User: The target is a DUF2141 domain-containing protein from Bacteroidota, possibly just one domain of it: MKIIHSLFLIIFLSVNGFAQKMIATPIGQPQIVYSENGIIVSSQLTECQNLDRDEKMTYNILTLTNNNNVPATLKMRQDSYYNDKCYTCENDEYTFTFNLGASESKQGSCYGDTNPALSVFHSMKDGYYKEVLTDLKMNIVRLN

The starting binder is a nanobody: EVQLVESGGGLVQAGGSLRLSCVASGIRWTSLFLAWYRQPPGNERDWVATIFGDKLRYADSVKGRFTVSRDNAKNTLYLQMNSLEPEDTATYYCWDGDRQIWGQGTLVTVSS

Predicted complex (target, then binder):
Amino acid sequence: MKIIHSLFLIIFLSVNGFAQKMIATPIGQPQIVYSENGIIVSSQLTECQNLDRDEKMTYNILTLTNNNNVPATLKMRQDSYYNDKCYTCENDEYTFTFNLGASESKQGSCYGDTNPALSVFHSMKDGYYKEVLTDLKMNIVRLN
Amino acid sequence: EVQLVESGGGLVQAGGSLRLSCVASGIRWTSLFLAWYRQPPGNERDWVATIFGDKLRYADSVKGRFTVSRDNAKNTLYLQMNSLEPEDTATYYCWDGDRQIWGQGTLVTVSS
């Protein structure tokens, strides 16, 4: 049953002024894409829909977890491949530093300004962006 | 909070040129996926041009007339618009696809 217009209006009237109206819809199951020395990265393919622009783009939303009982300072290198070509390999700016407390996790999001290094563009279904993420290689070095 | 701020819009005669700038504040702007969009009055937002890593892409309607570029040292994305026509009249927005944020827009009006 669709009580769309009434419930939709009530829900969206409670949204704050600068909060983006973004709907995040997970696709499939999260996957572990890195696991060494108690450092775990999982990836959740996610459709991010911007309601203000009526656009749907798919991102890999990463969760970085320090599963140790002591803090960690990490340097993460991301080599992102689109259509089997590395777009970031020659660019030092895709090396990121994270400070995580014991048992702390940090996660990307569809909203753009929460840990943007943990939100990696995947694809745009039936759209003008034709690049598709075909591999994401990570190298993580613990600095402490 | 990260903000994108466009500038360089204005009134220009057909055949003229403008250069738009989009500056990111508060960060080192390293995003892979940057674009320009435009919204003509009373119409939907249209894609104009993209920088995706080292690859540049353009909408067919602007190819050969517009050039997108960036200067990482200045945290700035540019759109050079040449041979402007009245149908290029729009509010131009810059977009960061890594962060999924938009600028506020800058109005370009091309008079006949």
């Amino acid at each position: 049953m669709k009580i769309i217009h009434s419930l939709f209006l009530i829900i969206f009237l409670s949204v704050n002024g600068f909060a983006q109206k973004m709907i995040a819809t997970p696709i499939g199951q999260p996957q572990i894409v890195y696991s060494e020395n108690g450092i775990i990265v999982s990836s959740q393919l996610t459709e991010c829909q911007n309601l203000d622009r009526d656009e749907k783009m798919t991102y890999n939303i990463l969760t970085l977890t320090n599963n140790n009982n002591v803090p960690a300072t990490l340097k993460m290198r991301q080599d992102s491949y689109y259509n089997d070509k590395c777009y970031t390999c020659e660019n030092d700016e895709y090396t990121f530093t994270f400070n995580l407390g014991a048992s702390e996790s940090k996660q990307g999001s569809c909203y753009g300004d929460t840990n943007p290094a943990l939100s990696v563009f995947h694809s745009m279904k039936d759209g003008y962006y034709k690049e598709v993420l075909t591999d994401l290689k990570m190298n993580i070095v613990r600095l402490n | 909070e990260v903000q994108l701020v466009e500038s360089g819009g204005g009134l220009v005669q057909a055949g003229g040129s403008l250069r738009l700038s989009c500056v990111a504040s508060g960060i080192r702007w390293t995003s892979l996926f940057l674009a320009w969009y435009r919204q003509p009055p009373g119409n939907e937002r249209d894609w104009v041009a993209t920088i995706f890593g080292d690859k540049l892409r353009y909408a067919d309607s602007v190819k050969g007339r517009f050039t997108v570029s960036r200067d990482n040292a200045k945290n700035t994305l540019y759109l050079q618009m040449n041979s402007l026509e009245p149908e290029d009249t729009a509010t131009y927005y810059c977009w960061d696809g890594d962060r999924q944020i938009w600028g506020q827009g800058t109005l370009v009006t091309v008079s006949s």

Where does it sit?

Reply: On a patch of strands and loops rich in aromatic residues. CDR1 lies near the target's E93 and Y94, CDR2 near its Y87 and E131, and CDR3 near its Y59 and C110, while framework residues reach its Y128 and Y129. Numbering is sequential along each chain, not by an antibody scheme.

All structures and outcomes here are computed, and none has been tested experimentally. Each mutant is compared with the parent, the best design so far.

User: What happens with S31G in CDR1, R57K in CDR2 and G97A in CDR3?

Reply: The modelled interaction gets much weaker. In the parent, R57 forms a salt bridge with the target's E131, G97's backbone hydrogen-bonds to its Y59, and S31 grazes its Y94. The mutant cannot be placed reliably, so its contacts offer no explanation.

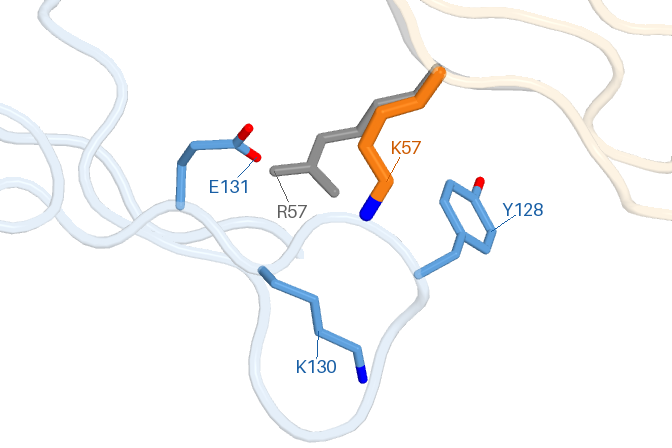
R57K overlaid on the parent's pose near target Y128, K130 and E131, with the old side chain gray, the new one orange and the target's residues blue. The close-ups each come from a single predicted structure, whose polar contacts are dashed; a bond that most other predictions lack is treated as absent in the text.

User: And R57Y alone?

Reply: It strengthens the modelled interaction and becomes the parent. Tyrosine trades the salt bridge for a hydrogen bond to the same target residue, E131, and packs against the target's Y129. A ring with a polar tip probably suits this spot by serving both neighbours.

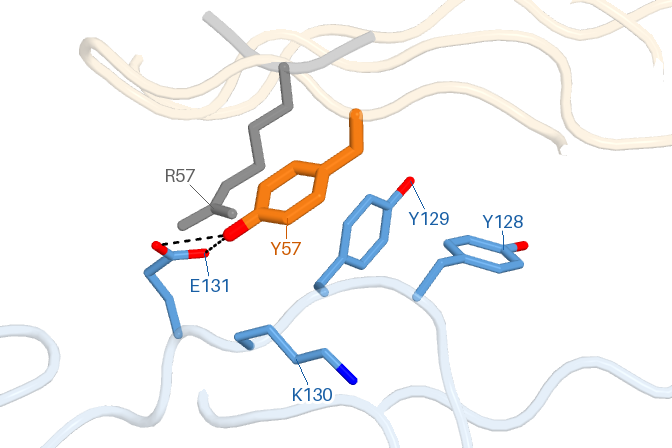
R57Y beside target Y129 and E131.

User: What about K55L in CDR2?

Reply: The modelled interaction weakens, so the parent stays. K55 here forms a salt bridge with the target's E131, whereas leucine only rests against it. Losing the charge pair is the likely cost in this parent.

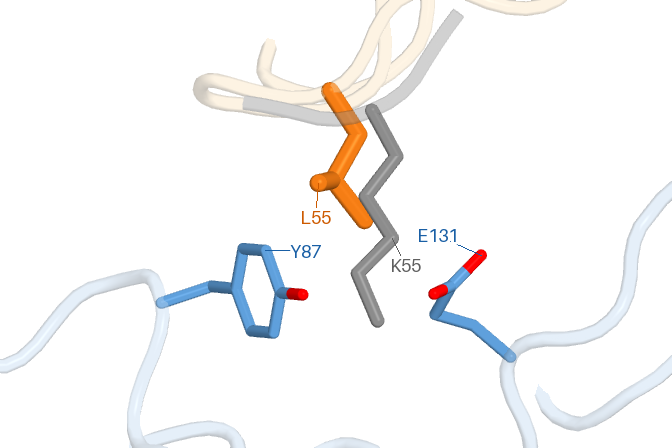
K55L near target Y87 and E131.

User: How does Q100Y in CDR3 fare?

Reply: The modelled interaction is far weaker. Glutamine lies against the target's Y59 and C110 and hydrogen-bonds to its S109 backbone. Tyrosine gives up all of this and meets the target's M22 instead, suggesting that the ring does not fit where the slender amide does.

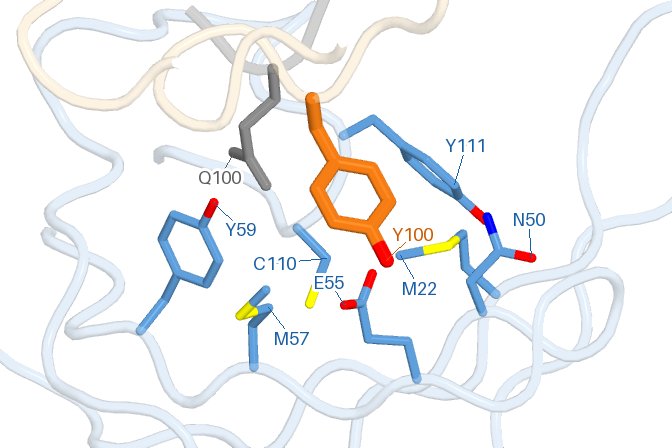
Q100Y among target M22, Y59 and C110.

User: Suppose F33W in CDR1 comes with Y57D and the CDR3 substitution W95L?

Reply: Together they greatly weaken the modelled interaction. W33 keeps phenylalanine's contacts with the target's M57, F121 and Y129 and adds M124, while L95 still meets the target's M57. D57 loses the hydrogen bond to the target's E131 and most of its contact with Y129. The pose also shifts, and no single substitution can be blamed.

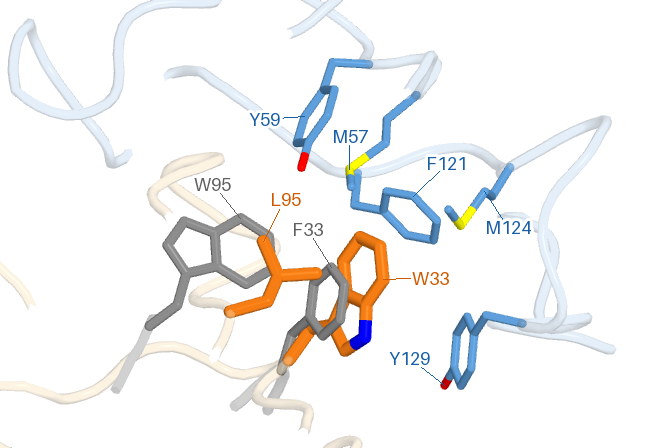
F33W and W95L near target M57, F121, M124 and Y129.

User: What do R28G in CDR1, K55R and Y57L do?

Reply: They leave the modelled interaction much weaker. G28 gives up arginine's contact with the target's E93, R55 only brushes the target's Y87, and L57 has no stable partner. Neither position 55 nor 57 holds the target's E131 now, which may contribute.

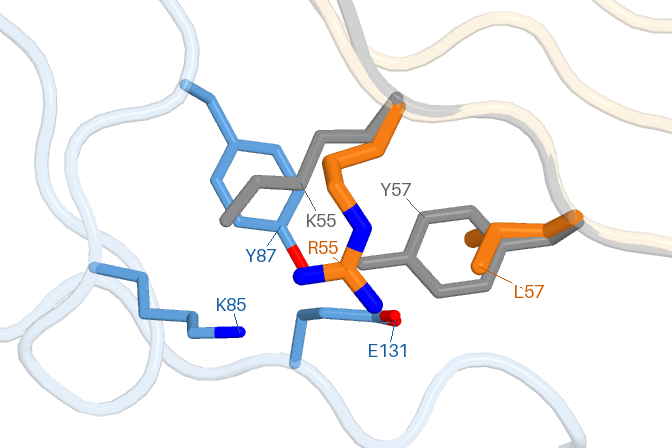
Y57L and K55R near target K85, Y87 and E131, with the parent overlaid on the new pose.

User: And R99Y in CDR3?

Reply: The modelled interaction gets stronger, and this mutant becomes the parent. Arginine only skims the target's G112 and P116. Tyrosine packs on P116, and its backbone hydrogen-bonds to the backbone of the target's D113 and T114. Aromatic rings pair well with proline, which may help seat CDR3 against this loop.

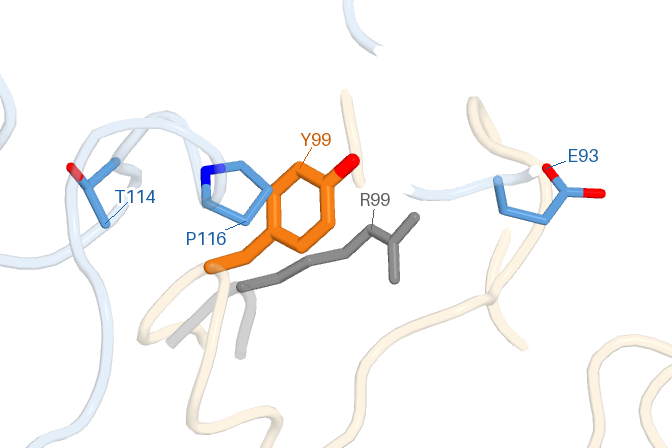
R99Y near target T114 and P116.

User: What comes of F52N and D54T in CDR2 with I101V in CDR3?

Reply: A much weaker modelled interaction, with no dependable pose. In the parent, F52 nestles among the target's Y82, Y87, F121 and E131, the binder's D54 pairs with the target's K85, and I101 touches the target's D113. Removing a well-surrounded ring and a salt bridge is plausibly costly, but the effects cannot be separated.

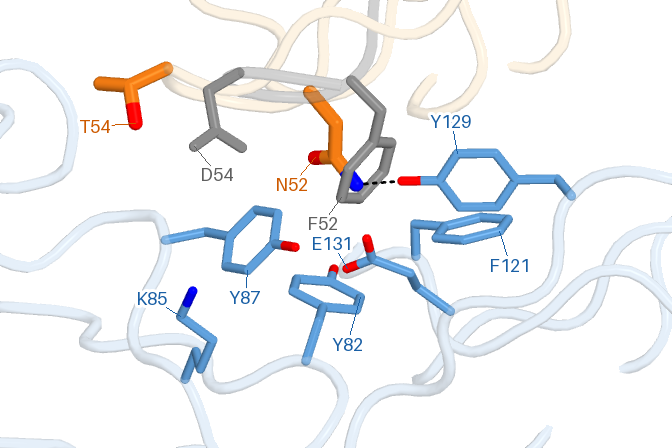
F52N and D54T near target Y82, K85, Y87 and F121.

User: How about F33Y, Y57R and G97V?

Reply: The modelled interaction weakens sharply. Y33 leaves the target's M57 and hydrogen-bonds to its K130 and E131. R57 swaps packing on the target's Y129 for K130 and a salt bridge with E131. V97 keeps the backbone bond to the target's Y59 and adds packing on F121 and Y129. These contacts do not explain so large a decline.

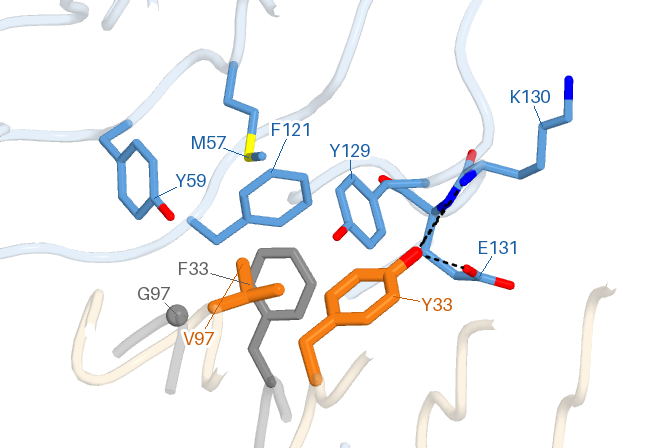
F33Y and G97V among target Y59, F121, Y129 and E131.

User: And K55W?

Reply: The modelled interaction becomes far weaker. Lysine in this parent simply lies against the target's E131, and tryptophan keeps that contact while hydrogen-bonding to E131 and Y87. Elsewhere, the binder's T30 and Y99 lose backbone bonds to the target's Y94 and D113, respectively. Accommodating the bulky ring may disturb the other loops.

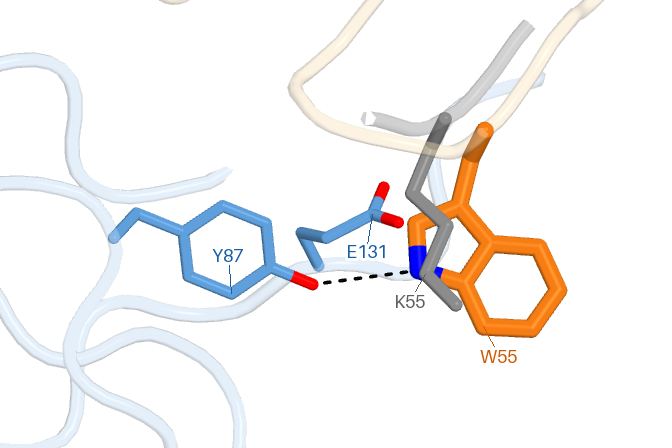
K55W beside target Y87 and E131.

User: What if W29R and T30H in CDR1 are combined with K55L?

Reply: The modelled interaction grows stronger, and all three pass into the new parent. W29 has no lasting contact, but R29 lies along the target's E93, Y94 and F96 and hydrogen-bonds to its P116 backbone. H30 retains threonine's contacts with the target's E93 and Y94 and adds hydrogen bonds to E93. L55 has less contact with the target's E131 than lysine does. Since K55L alone is unfavorable in an earlier parent, the CDR1 pair is the likelier source of the gain.

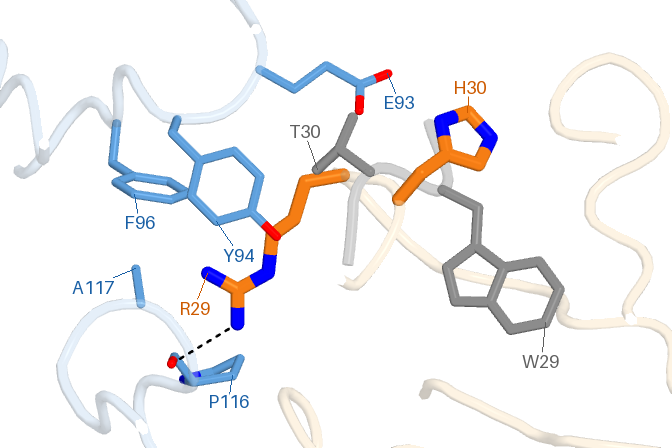
T30H and W29R near target E93, Y94, F96 and P116.

User: What does R29S do?

Reply: It makes the modelled interaction much weaker. Serine hydrogen-bonds to the target's E93 but loses arginine's reach to Y94, F96 and P116. This single substitution shows that the parent depends on R29, probably because its long side chain can both cover rings and bond to a more distant backbone.

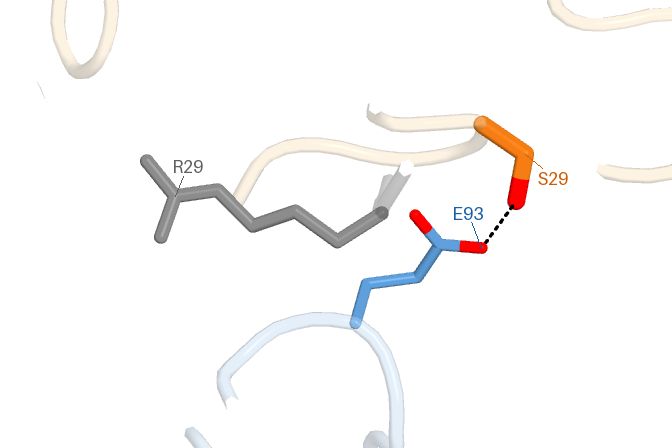
R29S beside target E93, with the parent overlaid on the new pose.

User: And F33N?

Reply: The modelled interaction is weaker. Phenylalanine packs against the target's M57, F121 and Y128, while asparagine trades these for contact and a hydrogen bond with Y129. A small polar group seems a poor replacement on that hydrophobic surface.

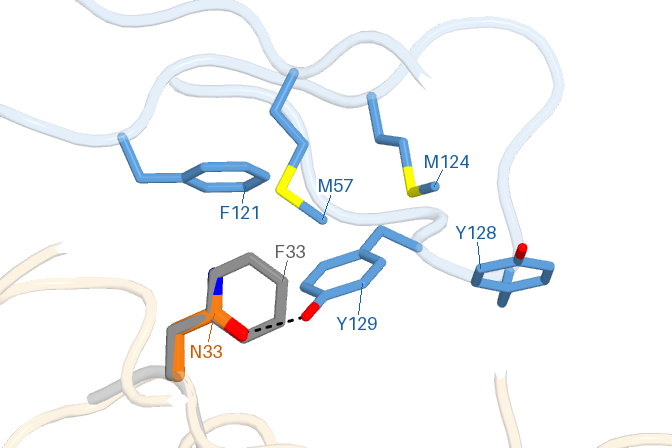
F33N among target M57, F121, Y128 and Y129.

User: What about R29W, L55K and Y57R together?

Reply: These reversions greatly weaken the modelled interaction. W29 loses arginine's contacts, and neighbouring H30 loses its hydrogen bonds to the target's E93 and Y94. K55, like leucine, hardly reaches the target. R57 regains the salt bridge with the target's E131 but gives up packing on Y129. This fits the single substitutions at 29 and 57, though each one's share is unknown.

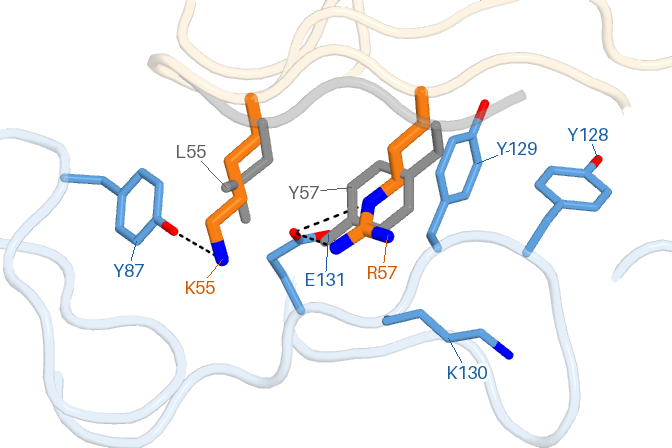
Y57R and L55K near target Y87, Y129, K130 and E131.

User: How does Q100I compare?

Reply: The modelled interaction gets weaker. Isoleucine preserves the packing on the target's Y59 and C110 but cannot make glutamine's hydrogen bond to the S109 backbone. As tyrosine loses both and fares worse against its own parent, both packing and bond probably matter.

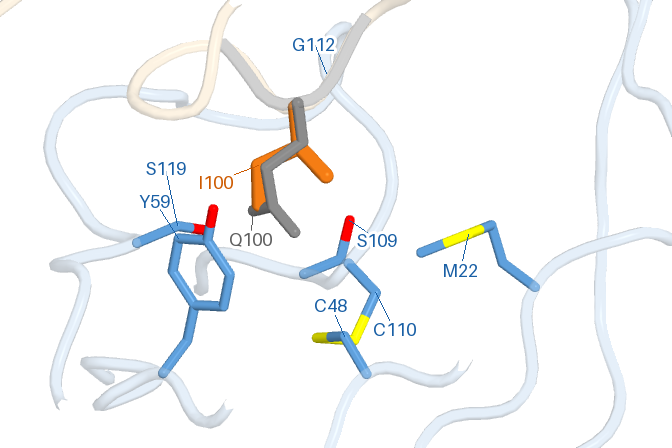
Q100I near target Y59, S109 and C110.

User: And L32Y in CDR1?

Reply: It weakens the modelled interaction. Leucine sits against the target's Y87 and T88, with a backbone bond to Y94. Tyrosine lacks that bond, though it adds packing on the target's Y82 and Y94 and a hydrogen bond to Y82. The binder's R29 also loses the target's Y94 and F96, so the larger ring may displace CDR1.

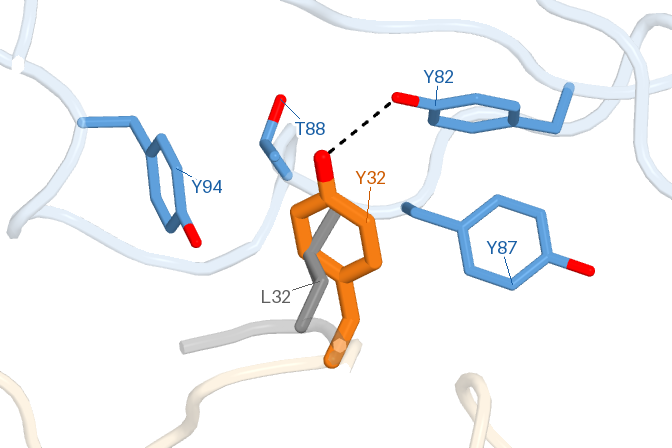
L32Y among target Y82, Y87, T88 and Y94.

User: What happens with S31F, G53L in CDR2 and Y57P?

Reply: The modelled interaction gets much weaker. S31 and G53 make only glancing contacts, whereas F31 packs on the target's E93 and L53 on its Y82, Y87 and E131. However, P57 loses most of tyrosine's contact with the target's Y129, and the binder's H30 loses its bonds to E93. Crowding or a stiffened CDR2 could contribute, but neither is isolated.

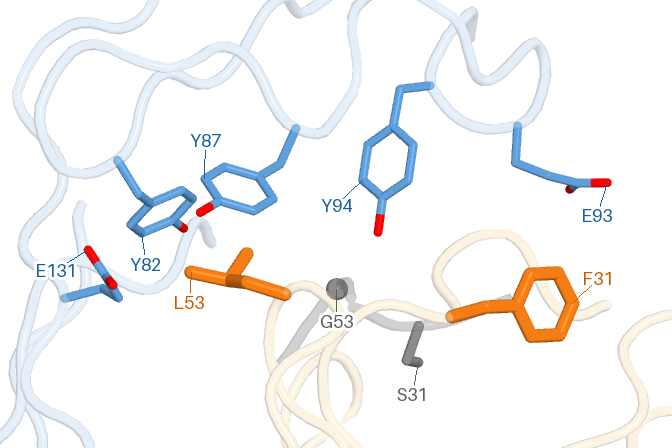
G53L and S31F near target Y82, Y87, E93 and E131.

User: Which design is best overall?

Reply: The one carrying W29R, T30H, K55L, R57Y and R99Y: EVQLVESGGGLVQAGGSLRLSCVASGIRRHSLFLAWYRQPPGNERDWVATIFGDLLYYADSVKGRFTVSRDNAKNTLYLQMNSLEPEDTATYYCWDGDYQIWGQGTLVTVSS

Its modelled interaction is much stronger than the starting nanobody's, and the interface is predicted with confidence.

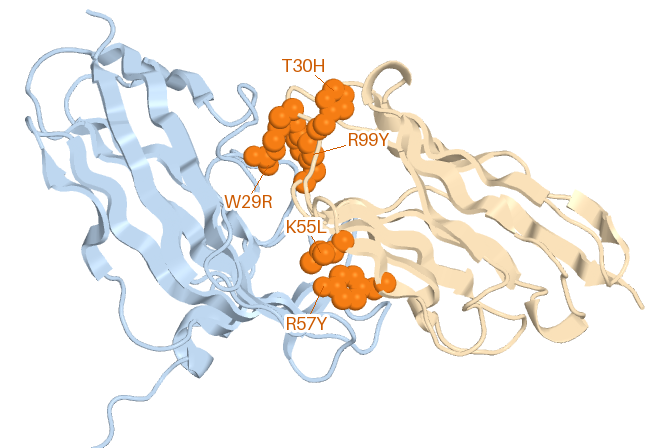
The final complex, with the target pale blue, the binder pale orange and side chains that differ from the start as orange spheres.

User: So what does this target want from a binder?

Reply: The predictions favor covering its aromatic patches while keeping hydrogen bonds to its backbone. In CDR1, that means a long arginine at 29 across the target's E93, Y94 and F96, leucine at 32 against its Y87 and T88, and phenylalanine at 33 against its M57 and F121. Tyrosine is favored over arginine at 57, by the target's Y129, and at 99, by its P116. At 100, glutamine supplies both packing and a bond to the target's S109 backbone.

The binder's H30, F52, D54 and G97 also make interface contacts, as do framework Y37 and W47 at the target's Y128, but none is tested alone. L55 has no demonstrated benefit.

The predictions argue against small polar residues at 29 and 33, tyrosine at 32 and 100, isoleucine at 100 and tryptophan at 55. New local contacts are no guarantee of improvement, especially when contacts elsewhere in the interface are lost.